Minibinder variants against acetylserotonin O-methyltransferase

The target is acetylserotonin O-methyltransferase: MRAMHGHTKVAARQVATAFDLSGFTSACDLGGSTGALAYELARQYPGLKVTIFDLPEVIEDAVFFKPHGPEAGQVSFVPGDFFRDTLPEADLYILSKILHNWPDDKVHQLLSRISRSCKPGGGLLVAEQLLDEDKCRPLPALMMSLTMTVLFQGRERSLSEYRSLLQAHGFTDVRAVRTGSTSDAVLATRA

The starting minibinder is: SLELKIIFIQIAIPLIQIMIYEIKKNSKDDDPEAKSLILQFEELLDFQKDILKIFIKEYIRRLNQ

Predicted starting complex, target first:
């Protein structure tokens, strides 16, 4: 089992500030691991409650990454398997460095589950490194894509690919920000 | 296989390190495109190192069965 701790606070900060998320009051970070992004969201949005939904063995390590500030009280951990268990209710769902692990059939399964759990008007934030549409750049994203394929049967995807996946599951208004860091941000609204 | 995944990562790490070195060598200190590429490669490098530790622990566990 892997504790895929967020690899830089810079990337988490840039994802957390890519869009105005002030309209959300609750978020569920699916596979949020030790909480790097969740704590950054809590810092940026003091009124936001963030639930990390991850496997029990991943959550065991999370105590070692708990910050000392008030944002710690905004983040909670709920054990579960996002492919099998009922998802916590939230008005914003977050997939950070999750979809690139999975082939398209598993991505469809997860997005279907999120769509059923996310009420109309709710949001889905996808944080991944986007490939250009020609799939030739940027080189670090291509190398990550090869890594995902070799290790997990996953890959990186372009914005048009994420838009199509999200639209197939009832998400609209797909917007993206290229952050210039290791994770770009894609936000969509549950229709 | 686990062994092939370990070999892949062991090759990838020095290649990423070379890419970082070459960007730093060939760019100005304040070039924003170079800074962005370096950051992206550094996160990729950290990811490869973290997953290698996990795979080596699993390899050792299998040897001890």
């Amino acid at each position: 089992m892997r504790a895929m701790h967020g690899h830089t606070k810079v990337a988490a900060r840039q994802v957390a500030t890519a869009f105005d998320l002030s309209g959300f009051t609750s978020a569920c970070d699916l596979g949020g691991s030790t909480g790097a992004l969740a704590y950054e969201l809590a810092r940026q949005y003091p009124g936001l409650k963030v639930t990390i939904f991850d496997l029990p063995e991943v959550i065991e390590d999370a105590v070692f990454f708990k910050p000392h500030g008030p944002e710690a009280g905004q983040v909670s951990f709920v054990p579960g398997d996002f492919f099998r268990d009922t998802l916590p209710e939230a008005d914003l769902y977050i997939l950070s460095k999750i979809l690139h692990n999975w082939p398209d059939d598993k991505v469809h399964q997860l997005l279907s589950r999120i769509s059923r759990s996310c009420k109309p008007g709710g949001g889905l934030l996808v944080a991944e490194q986007l490939l250009d549409e020609d799939k030739c750049r940027p080189l670090p994203a291509l190398m990550m894509s090869l890594t995902m394929t070799v290790l997990f049967q996953g890959r990186e995807r372009s914005l048009s690919e994420y838009r199509s996946l999200l639209q197939a599951h009832g998400f609209t208004d797909v917007r993206a920000v290229r952050t210039g860091s290791t994770s770009d941000a894609v936000l969509a609204t549950r229709a | 296989s686990l062994e092939l995944k370990i070999i892949f990562i062991q090759i990838a790490i020095p290649l990423i390190q070379i890419m970082i070195y070459e960007i730093k060598k060939n760019s100005k200190d304040d070039d924003p495109e170079a800074k962005s590429l370096i950051l992206q490669f550094e996160e990729l490098l950290d990811f490869q190192k973290d997953i290698l530790k996990i795979f080596i622990k699993e390899y050792i566990r299998r040897l001890n069965q």

All structures and binding outcomes here are computed predictions, not measurements.

Q: How does the binder mutation E43K alter the predicted interaction with the target?

A: It diminishes it, so the starting sequence remains the working design. Binder Glu43 hydrogen-bonds to target Thr182 and rests against it. The mutant cannot be placed confidently, but lysine reverses the charge and cannot accept a hydrogen bond, which may explain the loss.

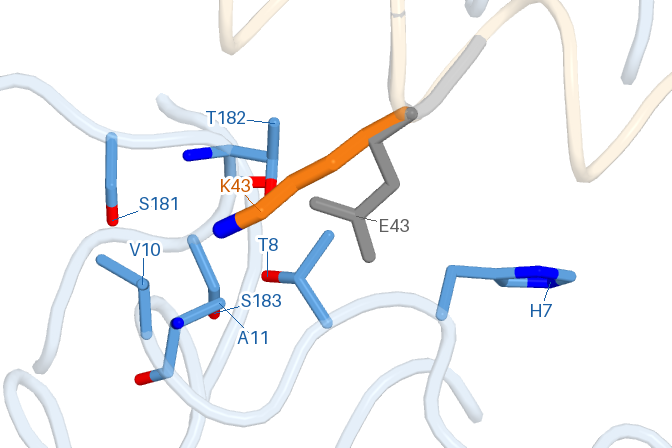
E43K laid onto the earlier design's pose near target Ser181 and Thr182, with the old side chain gray, the new one orange and target residues blue. In every panel, a dashed line is a polar contact in that particular model; only those that persist from model to model count as bonds in the text.

Q: What is the predicted binding consequence of I51M?

A: Improvement. I51M enters the working design. Both isoleucine and methionine lie against target Leu151 from the binder's second helix, so the gain may come from a flexible, unbranched chain fitting that surface better.

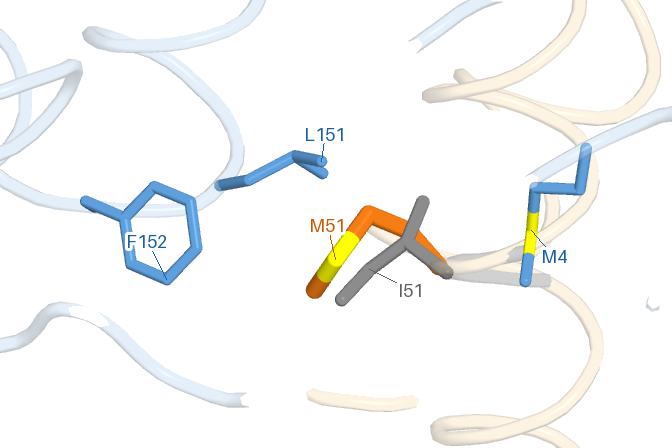
I51M beside target Met4, Leu151 and Phe152.

Q: Is I9Y/S36K expected to bind better or worse than the working design?

A: Far worse, and it is dropped. Binder Ile9, in the first helix, touches target Leu151, while binder Ser36, in the second, hydrogen-bonds to the backbone of target Gly180. The mutant has no reliable placement. Either larger side chain could disrupt its site, and their effects cannot be separated.

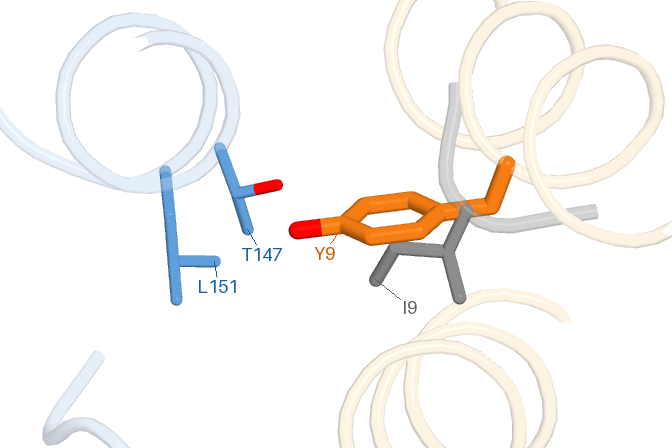
I9Y beside target Thr147 and Leu151.

Q: How does F41I change predicted affinity?

A: It probably lowers it, so binder Phe41 stays. Its ring covers target Leu139, Pro140 and Met143, whereas isoleucine only grazes Met143. Binder Met19 gains contact with that methionine, and binder Phe47 trades target Met144 for Phe152, apparently without making up for the ring.

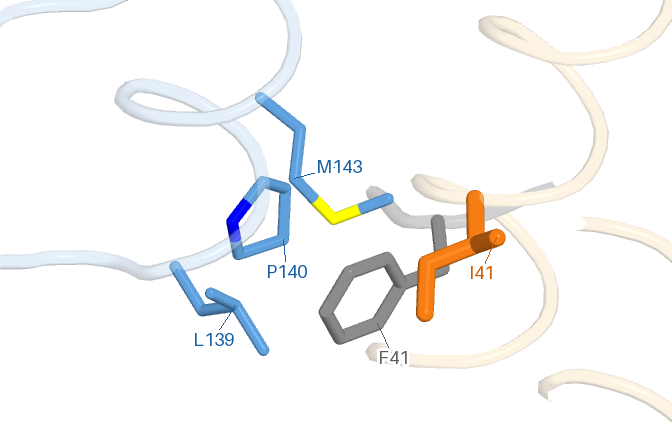
F41I beside target Leu139, Pro140 and Met143.

Q: What does F55V do to the modelled interaction?

A: It leaves it about the same, and the working design is unchanged. Binder Phe55, in the second helix, reaches target Leu151, while valine makes no lasting contact. Binder Phe41 also loses target Met143, suggesting that neither contact is essential.

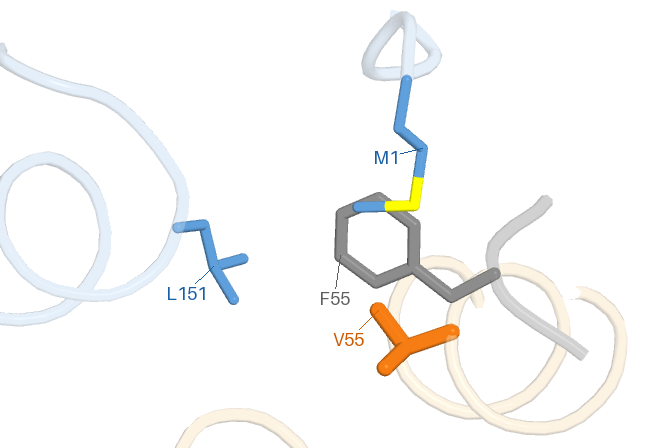
F55V with target Met1 and Leu151.

Q: What does M51Y mean for predicted binding?

A: Decline. Binder Met51 stays. Tyrosine keeps the contact with target Leu151 and adds Met4 and Phe152, so the contacts alone do not explain the result. A rigid ring with a polar hydroxyl may suit this greasy patch less well than methionine.

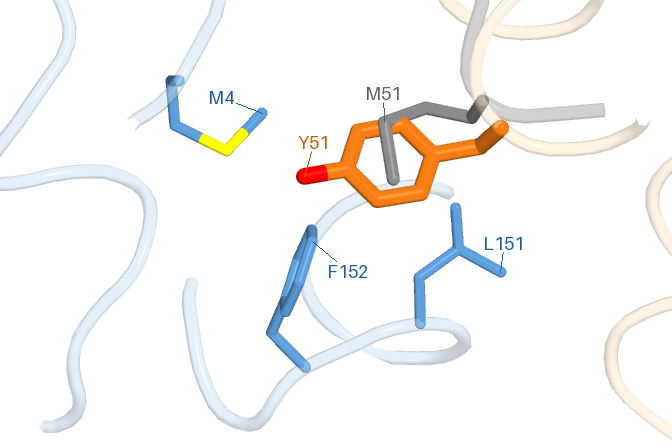
M51Y beside target Met4, Leu151 and Phe152.

Q: Would F41V be predicted to bind better or worse than the working design?

A: Worse, so it is set aside. Valine retains target Pro140 but loses Leu139 and Met143. Although binder Met19 picks up target Met143 and binder Phe47 reaches target His5, a small branched residue again seems a poor substitute for the broad ring.

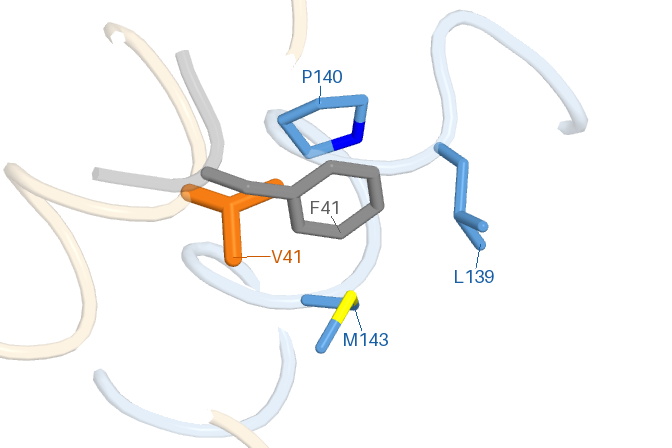
F41V beside target Leu139, Pro140 and Met143.

Q: How does F8T change computed affinity?

A: It probably lowers it sharply, and binder Phe8 is kept. From the first helix, this ring lies against target Leu146, Thr147 and Val150. No dependable binding arrangement emerges with threonine, which is presumably too small and polar to cover that helical surface.

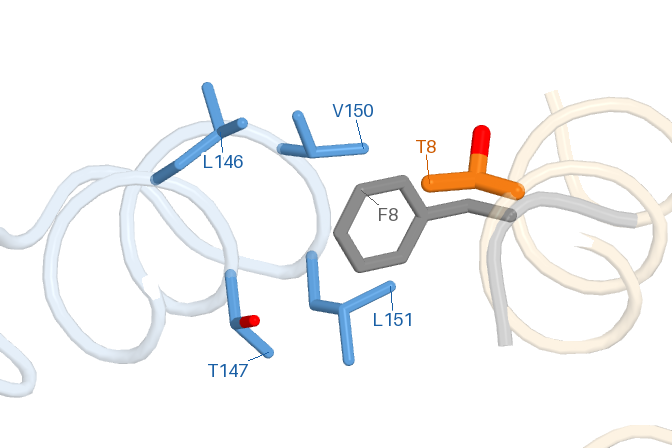
F8T beside target Leu146, Thr147, Val150 and Leu151.

Q: How does Q48R alter the predicted interaction?

A: It greatly diminishes it and is not adopted. Binder Gln48, in the second helix, hydrogen-bonds to target Thr147. The mutant's position on the target is uncertain, but arginine's length or positive charge may be hard to accommodate among the surrounding hydrophobic residues.

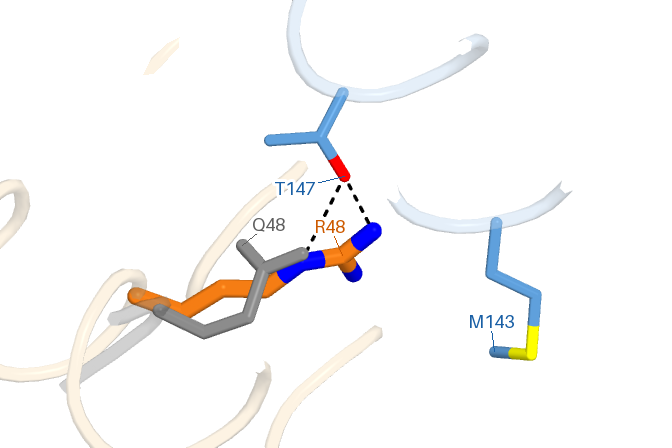
Q48R beside target Met143 and Thr147.

Q: What effect is L39M expected to have on binding?

A: Negligible. Binder Leu39 stays. It brushes target Ser181 and Thr182 from the second helix, while methionine settles against Ser181. Firmer contact with this polar loop seems to add little.

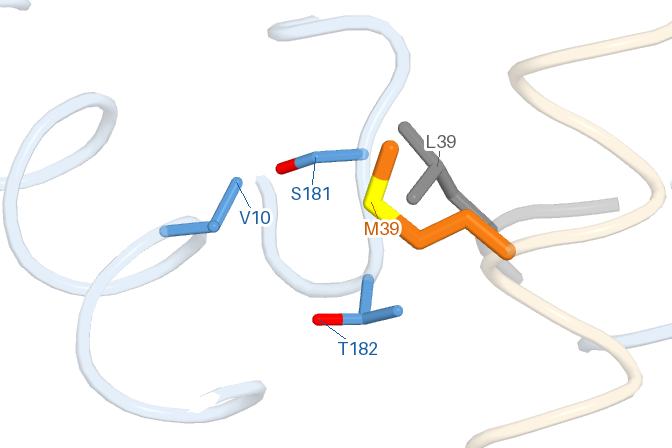
L39M near target Val10, Ser181 and Thr182.

Q: Is L37E predicted to bind better or worse than the working design?

A: Better, and it is carried forward. Like leucine, glutamate at this second-helix position touches target Pro140. Elsewhere, binder Phe47 gains target Phe152 and binder Gln40 loses its packing against target Ser181. Target Arg137 is nearby and might favor a negative charge, but no salt bridge is seen, so the cause is uncertain.

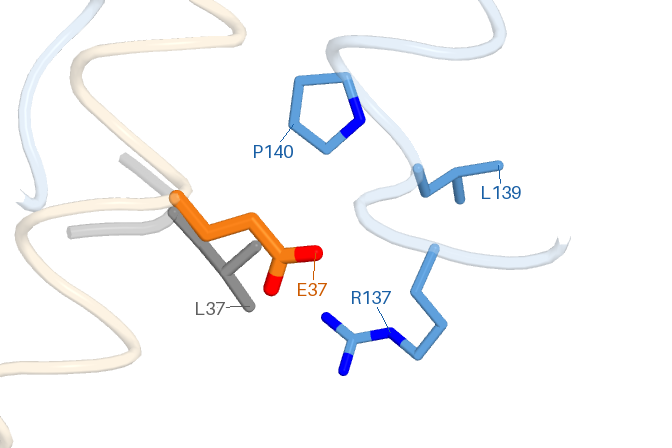
L37E near target Arg137, Leu139 and Pro140.

Q: How does L44Y change modelled affinity?

A: It probably lowers it, so the mutation is dropped. Binder Leu44, midway along the second helix, sits against target Met143 and Met144. Tyrosine keeps Met144, exchanges Met143 for Pro140 and hydrogen-bonds to target Gln129, while binder Gln40 regains target Ser181. Despite the added bond, the site seems to prefer a smaller, nonpolar side chain.

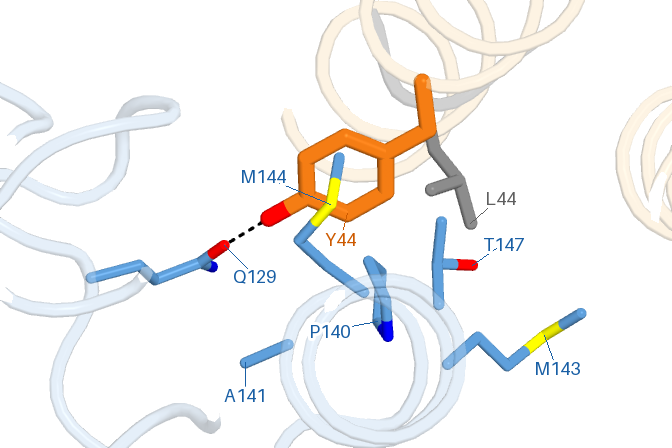
L44Y among target Gln129, Pro140, Met143 and Met144.

Q: What does K53P do to the computed interaction?

A: It enhances it, and K53P joins the working design. Neither lysine nor proline at this second-helix position keeps contact with the target, though binder Met19 gains target Met143. Proline usually strains or bends a helix, so an indirect change of shape is possible, but the contacts offer no clear explanation.

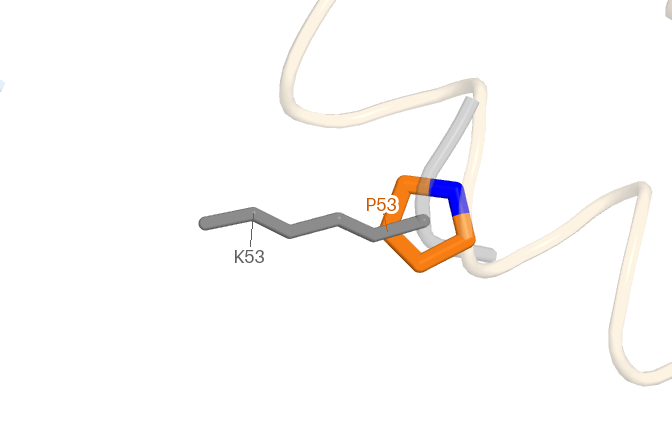
K53P, with no target residue close enough to be drawn.

Q: What is the predicted binding consequence of I9L/L44V?

A: Improvement. Both mutations are kept. Binder Leu9 meets target Leu151 as isoleucine did, and binder Val44 retains target Met143 and Met144. Binder Ile16 now touches target Met143, while binder Met19 and Phe41 let go of it. This suggests a better hydrophobic fit, though neither mutation can be credited alone.

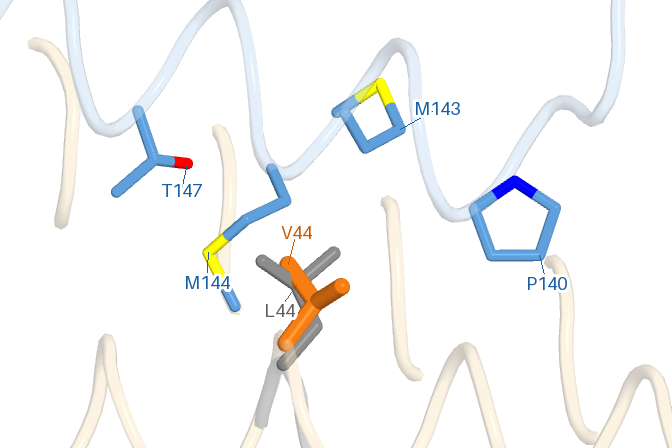
L44V among target Pro140, Met143, Met144 and Thr147.

Q: Would F41K be expected to bind better or worse than the working design?

A: Worse, so binder Phe41 remains. Lysine still touches target Leu139 and Pro140, but binder Glu37 loses its own contact with that proline. New contacts form from binder Met19 and Glu43 to target Met143 and Met144, respectively, and binder Asp46 hydrogen-bonds to target His7. Replacing a ring with a charge on a nonpolar patch plausibly outweighs these.

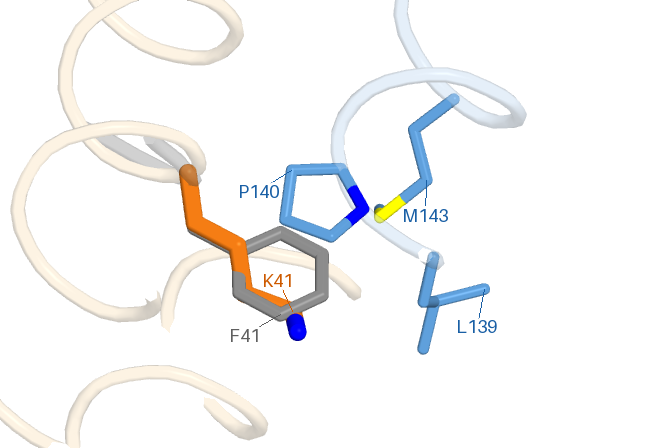
F41K beside target Leu139, Pro140 and Met143.

Q: How does F8I/F55A change predicted affinity?

A: It probably lowers it steeply, and neither mutation is kept. Binder Ile8 holds target Val150 but loses Leu146 and Thr147, and binder Ala55 falls short of target Leu151. Binder Lys5 also loses its packing on that leucine and its hydrogen bond to the leucine's backbone. The earlier F8T and F55V results point to position 8 as the likelier cause, without proving it.

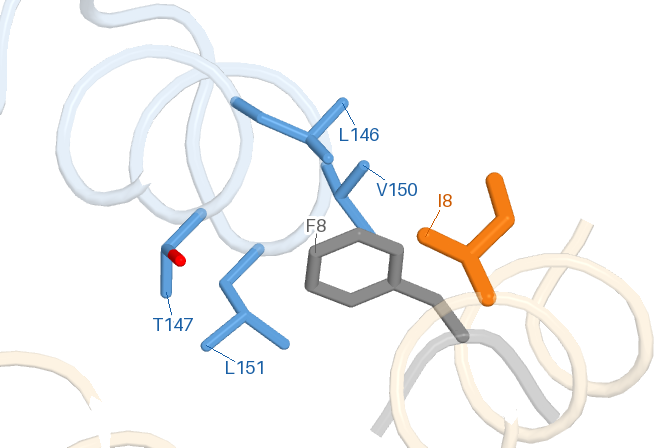
F8I beside target Leu146, Thr147, Val150 and Leu151.

Q: How does Q48E alter the modelled interaction?

A: It leaves it essentially unaltered, and binder Gln48 stays. Glutamate preserves the hydrogen bond to target Thr147 and also rests against it. Together with Q48R, this suggests that the site suits a hydrogen-bond acceptor of glutamine's size, whether neutral or negative.

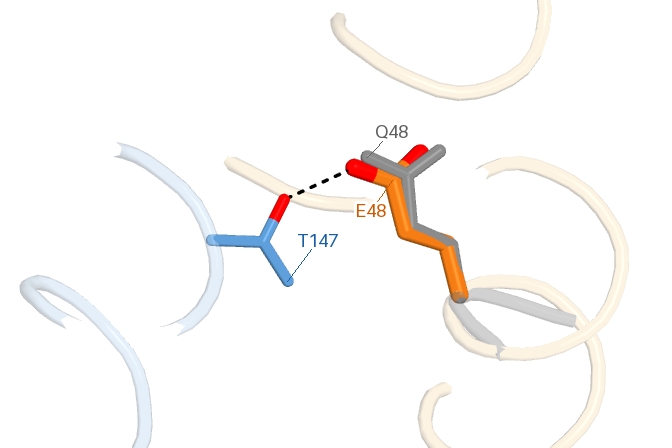
Q48E beside target Thr147.

Q: In a word or two, what does F8K mean for predicted binding?

A: Steep decline. Binder Phe8 stays. Lysine touches target Val150 but gives up Leu146 and Thr147, and a new hydrogen bond from binder Asp46 to target His7 does not compensate. A slender, charged chain apparently cannot stand in for the ring.

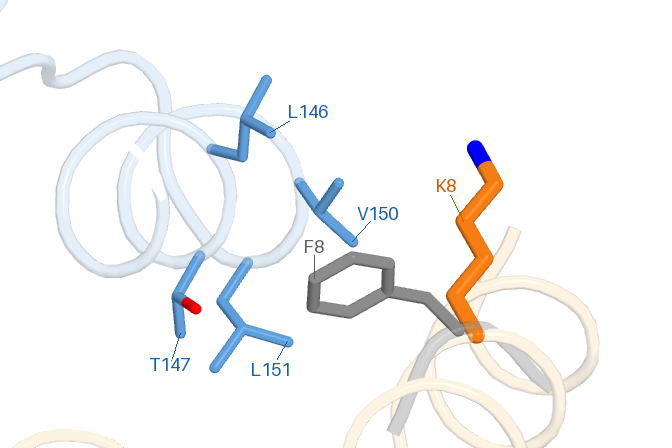
F8K beside target Leu146, Thr147, Val150 and Leu151.

Q: Which design comes out best overall?

A: The one carrying I9L/L37E/L44V/I51M/K53P, which has a confidently modelled interface and is predicted to bind far better than the start.

Its sequence is: SLELKIIFLQIAIPLIQIMIYEIKKNSKDDDPEAKSEILQFEEVLDFQKDMLPIFIKEYIRRLNQ

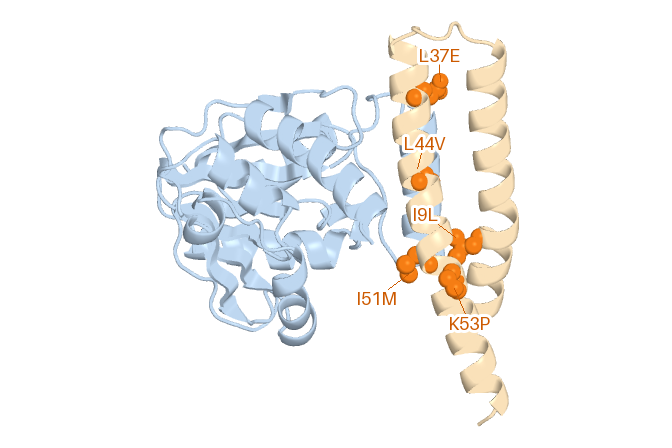
The whole final complex, with the target pale blue, the binder pale orange and side chains that differ from the start as orange spheres.

Q: What does this target want from a binder?

A: The predictions favor hydrophobic cover along the target helix from Leu139 to Leu151. Phenylalanine is preferred at binder position 41 and especially at 8. Flexible methionine suits binder position 51, and Leu9 with Val44 is a favored pair. Binder Lys5, Ile16 and Phe47 also contact this helix, though their alternatives are untested.

Polar contacts complete the modelled interface. Binder position 48 suits glutamine or glutamate facing target Thr147. Binder Glu43 hydrogen-bonds to target Thr182 and, in the final design, forms a salt bridge with target Lys97. Binder Ser36 bonds to the backbone of target Gly180, and binder Gln40 to target Gln129. Binder Glu37 and Pro53 are favored for less clear reasons, while positions 39 and 55 tolerate the single mutations tried.

In the binder, the predictions argue against smaller or charged residues at 8 and 41, tyrosine at 44 and 51, positive residues at 43 and 48, and the I9Y/S36K pair. They appear to reward side chains that match the local shape and polarity more than those that simply touch more of the target.